# Mutating a nanobody against a bacterial GP-PDE domain-containing protein

The target, a bacterial GP-PDE domain-containing protein: MTRCTLFAHRGSKTLAPENTLSAFQAALDHGINWIETDVDILGDGTPIIMHDTALDRTTNHPGSYYDLTAEDLDDIDAGSWFSTDFAGEKVPTFAELIRFMNEHELNANIEIKSNEQGKKQTLTLIDNVIAELEHLDPARKVIVSSFNHVLLSIFKQRAPKLPVGCLYETVALYDDWKSMLELVGADYIHPEDSYLTKQRVDAFHAAGFGINAWTVDDPGRANQLANWGVDGVISNCPERLKGIAGAVSEK

The starting nanobody, numbered sequentially rather than by an antibody scheme: EVQLVESGGGLVQPGGSLRLSCAASGFTFSRYDMGWFRQAPGQEREFVALISRYGRLKDYEDSAKGRFTISRDNAKNTVYLQMNSLKPEDTGVYFCAAEFQNFSRGADADYWGQGTQVTVSS

Computed backbone of the complex, before any changes:
């Protein structure tokens, strides 16, 4: 029986500003109960939902958030860049995301960003994300992912009960992927869709790993991946993919 | 038709052992995380143990650690719960559960069995 989970990439980011509670609500409004989102950390140790290492593209604030505090977020507009309908939208803290997930029965693939501030801040990010995840209702589901596989190895060592997925760009997916996934203790591989083949998918499954491919927006390609047995697709427009073979929806 | 059929329950003295089995059919077993929950009289269904689809991740509720072992045989479409050093507080109906992706500790699985009674009494 074919099953394929649909993940809303940074929420339903074509319908609302990426990585905001409105984008996550938009996914829920369209029957998509899994999001993918990005976590990094403020200067005061507060984990936040943000893809870039700077605020310029998705907020009204210039520059880095590495020296900001949670209080500084009150004055930052994360919605107006998308449209005036979202003026006043906030950058969520990770704690706010956890409360939203509990309240709305939302599940998440949480990407921990490869923090650029060095070892100390990277370890703080890991520890503070783990601490906030302790507040998640037992019924909520998470997958923790990262392009930084050393980070993931440390995360898995410190939170061995949480499933993790190694993110791979196609150009970085070398022949040692099985060894890397096993050393990390990964449950999933999250490969880039570009040039992903059925033979590669079969190899991942034969080695005992789940597969969530990114970023897949074409319904024909998504359907092909689902028929190959790919476990999930991460999409900018998952609401348009609900008709593919075995798509998992709320209803 | 999806079916999860538990067996191996029964009456046992404190300190005894039981091995529960859950035979699965009607879905691709190797793509599902599997788990056990129990329900004591007058209580809500509570998490006991889980095992991920290829067995790489196992988790237990605190009182079961060191006493219970979850395992699976994907060739036989079967999940097991070996229960050692049983205590009266382990008494309840034990349910097998299946979840497509990322089994949670909540009683929120895709498929449930009908349950098997475990009674630990002197």
């Amino acid at each position: 029986m074919t099953r394929c989970t649909l993940f809303a990439h940074r929420g339903s980011k074509t319908l609302a500003p990426e990585n905001t509670l409105s984008a996550f609500q938009a996914a829920l409004d369209h029957g998509i109960n899994w999001i993918e989102t990005d976590v990094d950390i403020l200067g005061d140790g507060t984990p936040i939902i943000m893809h870039d290492t700077a605020l310029d593209r998705t907020t009204n604030h210039p520059g880095s958030y590495y020296d900001l505090t949670a209080e500084d977020l009150d004055d930052i507009d994360a919605g107006s860049w998308f449209s005036t309908d979202f003026a006043g939208e906030k950058v969520p803290t990770f704690a706010e995301l956890i409360r939203f997930m509990n309240e709305h029965e939302l599940n998440a693939n949480i990407e921990i960003k490869s923090n650029e501030q060095g070892k100390k801040q990277t370890l703080t990010l890991i520890d503070n994300v783990i601490a906030e995840l302790e507040h998640l209702d037992p019924a909520r589901k998470v997958i923790v992912s990262s392009f930084n596989h050393v980070l993931l190895s440390i995360f898995k060592q410190r939170a061995p009960k949480l499933p993790v997925g190694c993110l791979y760009e196609t150009v970085a997916l070398y022949d040692d992927w099985k060894s890397m996934l096993e050393l990390v203790g990964a449950d999933y591989i999250h490969p880039e869709d570009s040039y992903l083949t059925k033979q590669r998918v079969d190899a991942f499954h034969a080695a005992g790993f789940g597969i969530n491919a990114w970023t897949v927006d074409d319904p024909g390609r998504a359907n092909q991946l689902a028929n190959w047995g790919v476990d999930g697709v991460i999409s900018n427009c998952p609401e348009r993919l609900k008709g593919i073979a075995g798509a998992v929806s709320e209803k | 038709e999806v079916q999860l059929v538990e067996s191996g329950g029964g009456l046992v003295q404190p300190g005894g052992s039981l091995r529960l089995s859950c035979a699965a059919s009607g879905f691709t077993f190797s793509r599902y995380d599997m788990g056990w929950f129990r329900q004591a009289p007058g209580q809500e269904r509570e998490f006991v143990a889980l095992i991920s689809r290829y067995g790489r991740l196992k988790d237990y509720e605190d009182s079961a650690k060191g006493r219970f072992t979850i395992s699976r045989d994907n060739a036989k479409n079967t999940v097991y719960l070996q229960m050692n050093s049983l205590k009266p507080e382990d008494t309840g109906v034990y349910f097998c559960a299946a979840e497509f992706q990322n089994f949670s500790r909540g009683a929120d699985a895709d498929y449930w069995g009908q349950g098997t009674q475990v009674t630990v009494s002197s």

All structures and outcomes here are computed predictions, unverified by experiment.

## F100Y/N102D

The first candidate changed two CDR3 residues. F100 had rested against the target's R3, while N102 had touched the target's W34 and K141 and hydrogen-bonded to its backbone at V142.

F100Y/N102D was predicted to be a worse binder, so the starting design remained the template. The candidate could not be placed reliably, leaving it unclear whether the added hydroxyl, the negative charge or both were responsible.

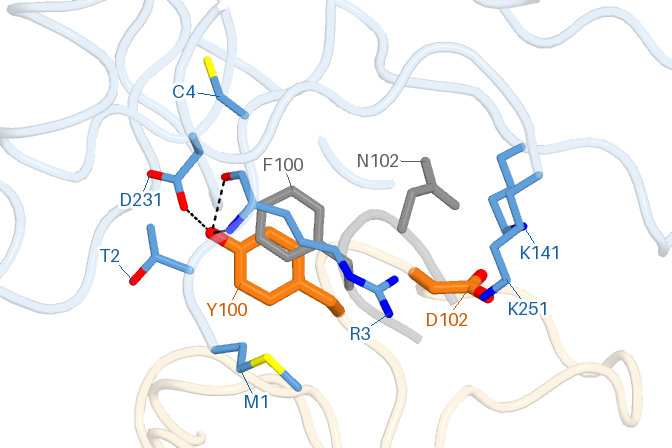
F100Y/N102D near target R3, K141 and D231, with old side chains in gray, new ones in orange and target residues in blue. In every panel, a dashed line is a polar contact in that particular model; the text counts only contacts that most of the models share.

## S52I/R56F

In CDR2, S52 had only grazed the target's D187. R56 had hydrogen-bonded to the target backbone at A207 and G208 and lain against neighboring F209.

With S52I/R56F, predicted binding declined, and both mutations were dropped. No dependable pose emerged. Phenylalanine cannot make arginine's side-chain hydrogen bonds, a plausible cost, though the bulkier isoleucine may also have mattered.

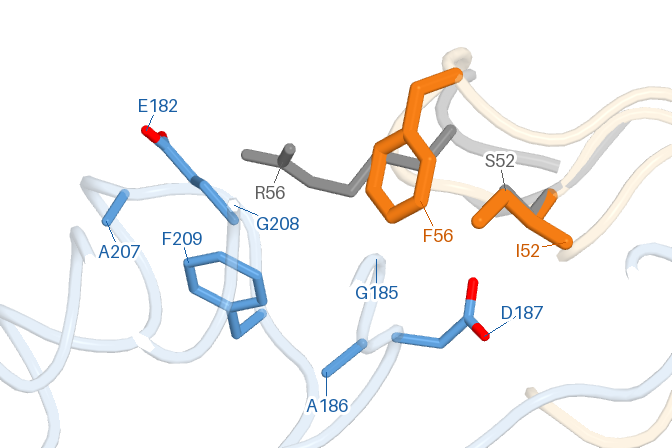
S52I/R56F laid onto the template's pose, near target D187, A207, G208 and F209.

## Q101M/D108N

In CDR3, Q101 had hydrogen-bonded to T5 and N212 and touched Y188, all on the target's strands. D108 had sat at the fringe of target residues A139 to K141.

Q101M/D108N tightened the predicted hold and became the template. M101 gave up glutamine's side-chain hydrogen bonds but nestled against target T5, F7, W34 and Y188, with a bond from its backbone to Y188. N108 touched target A139 and hydrogen-bonded to its backbone. Flexible, nonpolar methionine probably suited the aromatic patch, but either mutation could have supplied the gain.

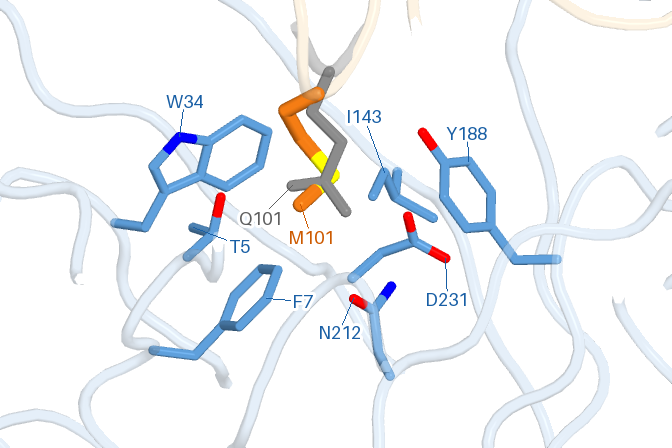
Q101M among target T5, F7, W34, Y188 and N212.

## L57Y/F100H

L57 in CDR2 had leaned on K161 and P163 in a target loop. In the new template, the binder's F100 touched target R3 and D231.

L57Y/F100H came out as a weaker predicted binder and was set aside. Its placement was uncertain, so contacts could not explain the loss.

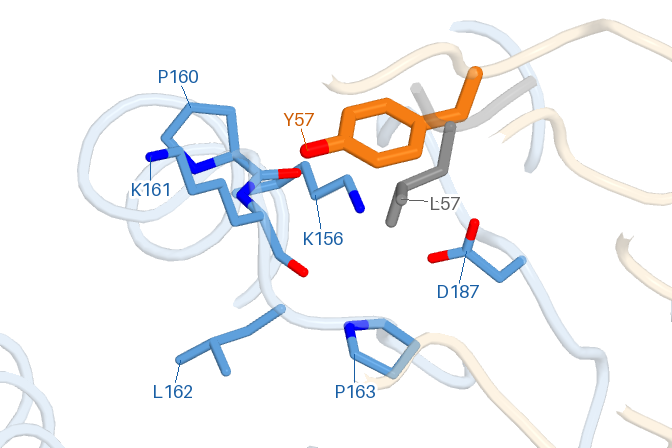
L57Y beside target K161, L162 and P163.

## L57Y

This candidate carried L57Y alone, again replacing the leucine that lay against target K161 and P163.

The outcome was a steep decline in modelled binding, and the template kept L57. There was no convincing pose to inspect, but tyrosine's long, rigid side chain may have fitted poorly where compact leucine had met the loop.

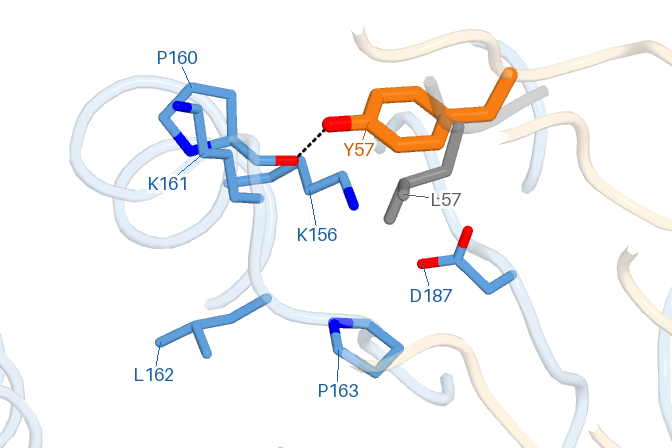
L57Y alongside target residues P160 to P163 and D187.

## F100Q/N102D

Glutamine replaced F100, whose ring had covered target R3 and D231. Aspartate replaced N102, which had touched target W34, K141 and P163 and bonded to the V142 backbone.

F100Q/N102D left the predicted grip far looser and was discarded. No clear binding arrangement was found. Losing the ring and putting a charge into partly nonpolar surroundings were both possible causes.

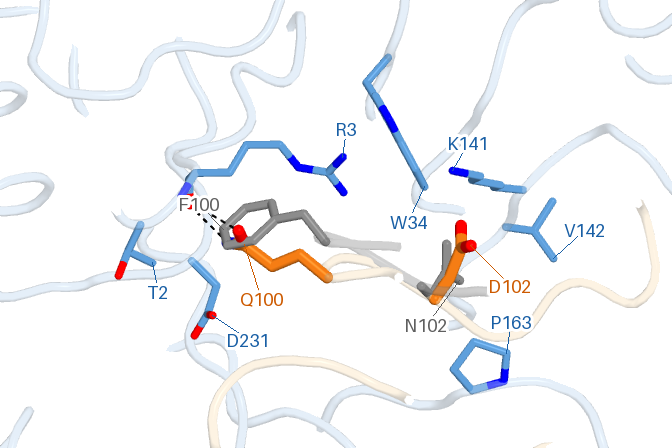
F100Q/N102D near target R3, W34, K141 and D231.

## R31L/L57E

R31 in CDR1 had formed a salt bridge with target D231 and hydrogen bonds to the target backbone at R3 and G229. The binder's L57 had contacted target K161 and P163.

R31L/L57E was expected to bind much worse, and the template stood. The model could not settle on a pose. Leucine can reproduce none of arginine's polar contacts, and any attraction between E57 and target K161 was apparently too little to compensate.

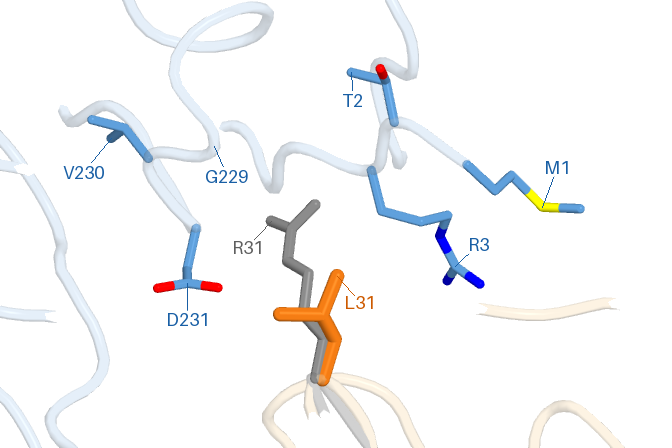
R31L overlaid on the template's pose, near target R3, G229 and D231.

## F100Y

On its own, F100Y added just a hydroxyl to the ring that had rested on target R3 and D231.

Computed binding fell sharply, so phenylalanine stayed. Without a trustworthy pose the cause remained open, although the site may have lacked room or a good partner for the hydroxyl.

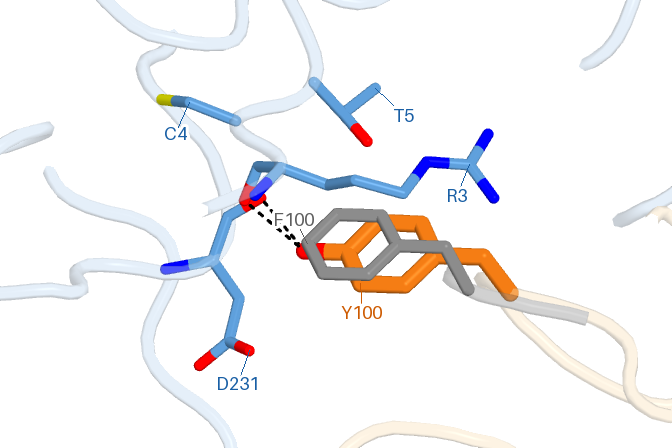
F100Y beside target R3, C4, T5 and D231.

## Y32Q/N102D

Y32 in CDR1 had hydrogen-bonded to target R3. The binder's N102 had sat against target W34, K141 and P163, bonded to the backbone of V142.

Y32Q/N102D greatly loosened the modelled hold and was not kept. Its position on the target was unresolved. Aspartate at binder position 102 had again accompanied a loss, suggesting that the charge was unwelcome, though N102D was not tested alone.

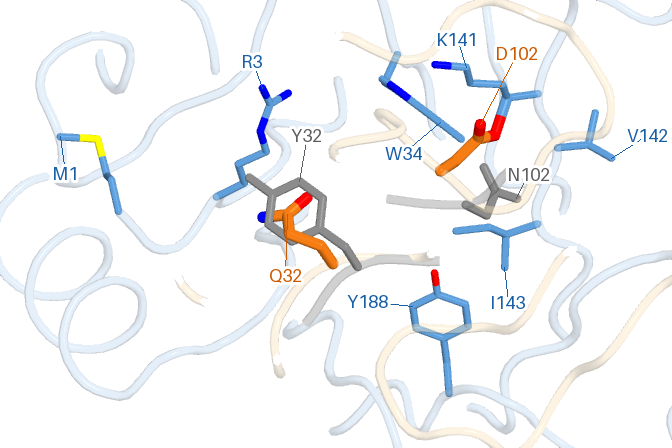
Y32Q/N102D near target R3, W34, K141 and V142.

## Y54P/S104Y

Y54 in CDR2 had touched the target's G208, and S104 in CDR3 had touched its A139, both loop residues.

Y54P/S104Y was a poorer binder in the prediction, so the template was unchanged. P54 only skimmed target G208, while Y104 reached target A139 and K141. Elsewhere, binder residues R56, R105 and N108 lost their hydrogen bonds to the target backbone at G208, P138 and A139, respectively. Rigid proline or bulky tyrosine may have nudged the binder's loops out of position.

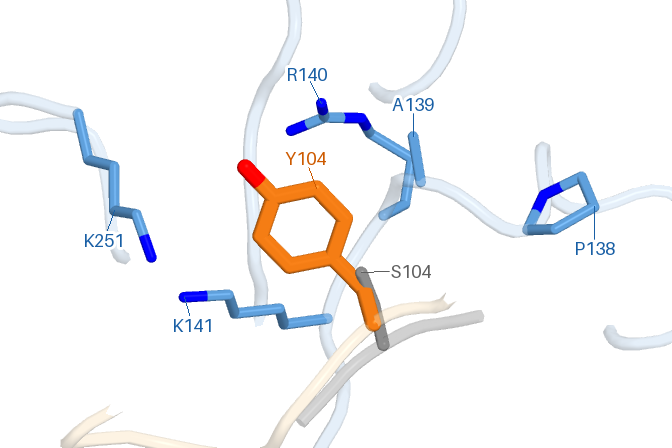
S104Y beside target P138, A139 and K141.

## N102V

N102V put a nonpolar side chain of similar size in place of the asparagine that had contacted target W34, K141 and P163 and hydrogen-bonded to the V142 backbone.

The result was a large improvement in predicted binding, and this candidate became the template. V102 lost the hydrogen bond, kept the other contacts and added target I143. Tryptophan, isoleucine, proline and the stem of a lysine make a greasy surface, so burying valine there was probably more favorable than stripping water from an amide.

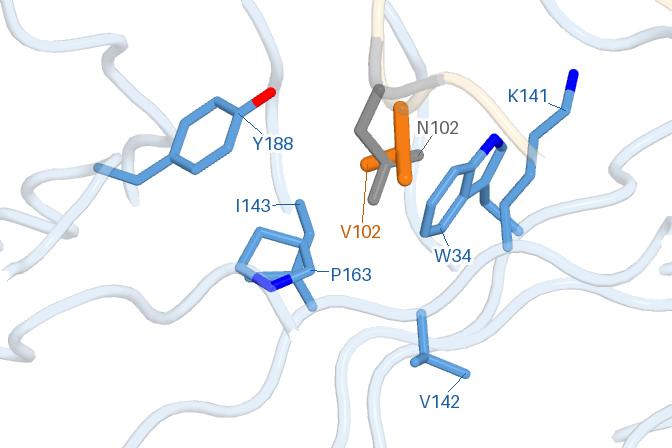
N102V among target W34, K141, I143 and P163.

## M101F/R105G

The binder's M101 now lay among target T5, F7, W34, I143, Y188 and D231. Its R105 touched target P138 and shared a backbone hydrogen bond with it, but sat near the like charge of target K161.

M101F/R105G left the expected hold much weaker, and neither mutation was retained. No credible complex was obtained. A stiff ring may have failed to fit where methionine could bend, or glycine may have made CDR3 too floppy.

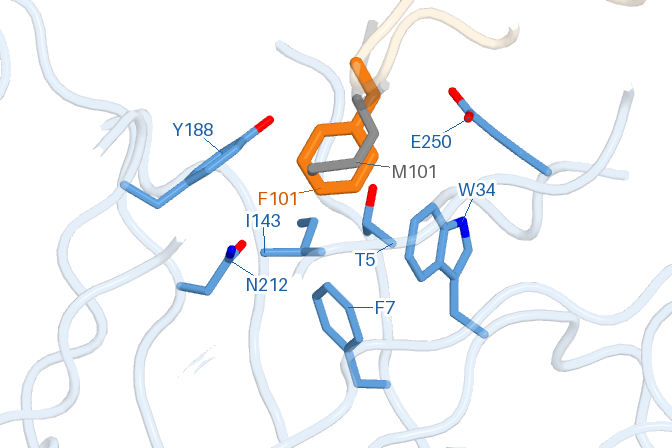
M101F among target F7, W34, I143 and Y188.

## Y54G/S104T

In this template, Y54 lay against target G208 and F209, and the binder's S104 against target A139 and K141.

Y54G/S104T was predicted to bind better and took over as the template. T104 kept serine's contacts and hydrogen-bonded to the backbone of target P138. G54 hardly met the target, but its CDR2 neighbors gained: S52 hydrogen-bonded to target D187, R53 touched target G210, and R56 formed a salt bridge with target E182. Hydrogen bonds from R56 to target G208 and from R105 to target P138 disappeared.

Small, flexible glycine may have let CDR2 settle in a way proline could not, although its contribution could not be separated from threonine's.

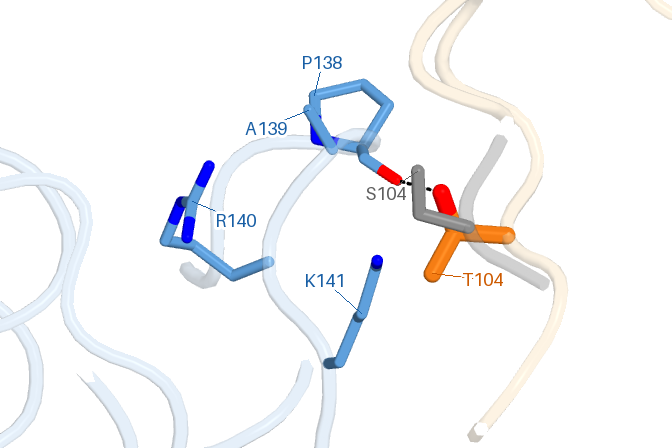
S104T beside target residues P138 to K141.

## G54H

G54H restored a side chain where the binder's glycine had only brushed target G208.

Modelled binding declined, and glycine was kept. H54 touched target D187 and G208 and hydrogen-bonded to D187, but the binder's S52 lost its own bond to that residue. R53 also lost contact with target G210, and L57 with target K161. Histidine seemed to gain its contacts at its neighbors' expense.

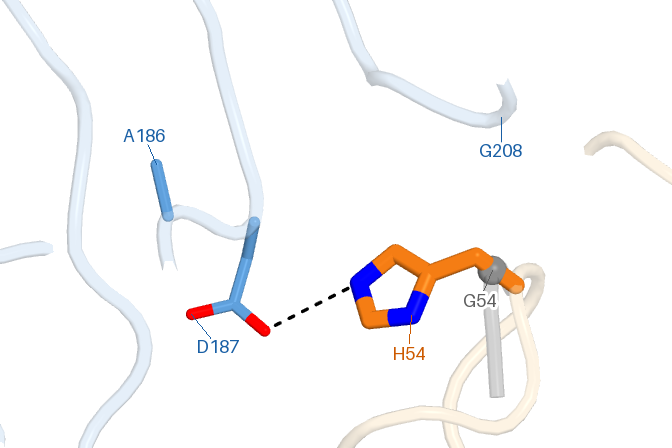
G54H near target A186, D187 and G208.

## R53Y/T104Y

R53 in CDR2 had touched target G210 and formed a salt bridge with target D231. T104 in CDR3 had contacted target A139 and K141 and bonded to the P138 backbone.

R53Y/T104Y made the predicted hold far looser and was rejected. The candidate had no well-defined pose. Tyrosine cannot form the salt bridge and may have been too bulky at position 104, so either mutation could have been responsible.

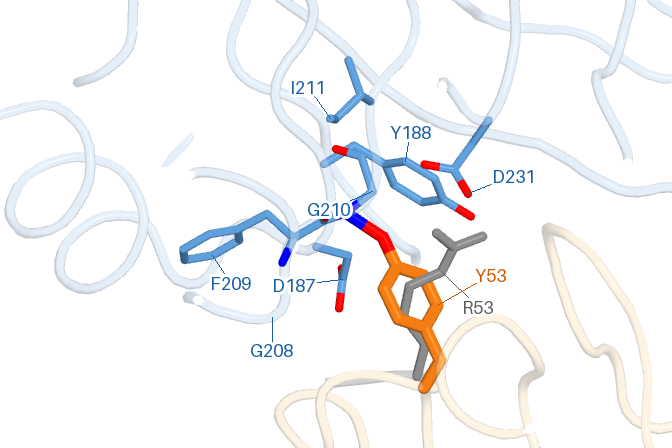
R53Y near target D187, G210 and D231.

## The final design: Y54G/Q101M/N102V/S104T/D108N

The best design overall was the template established by Y54G/S104T. It had a confidently modelled interface and was predicted to bind far better than the starting nanobody.

Its sequence: EVQLVESGGGLVQPGGSLRLSCAASGFTFSRYDMGWFRQAPGQEREFVALISRGGRLKDYEDSAKGRFTISRDNAKNTVYLQMNSLKPEDTGVYFCAAEFMVFTRGANADYWGQGTQVTVSS

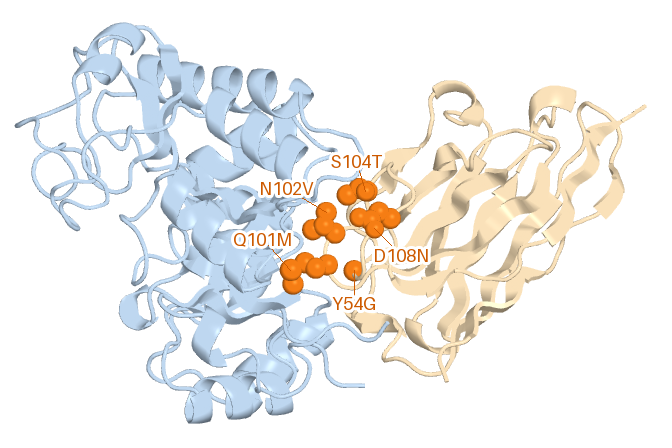
The whole final complex, with the target in pale blue, the binder in pale orange and side chains that differ from the start as orange spheres.

## What this target wants from a binder

The predictions favored medium-sized nonpolar side chains in CDR3 against the target's strands: methionine at 101 near target F7, W34 and Y188, and valine at 102 near target W34 and I143. Valine had the clearest support, since it was tested alone. Phenylalanine at binder position 100 and leucine at 57 were each strongly preferred over tyrosine.

Around that core, the favored design paired opposite charges: binder R31 and R53 with target D231, and binder R56, D59, E99 and D110 with target E182, K161, K141 and R3, respectively. It also kept Y32's hydrogen bond to target R3 and used small residues against the target's loops, glycine at 54 and threonine at 104.

The predictions argued against tyrosine at binder positions 57 and 100 and histidine at 54. With less certainty, because the mutations came in pairs, they also disfavored aspartate at 102, aromatic rings at 101 and 104, and removing the arginines at 31, 53 and 56.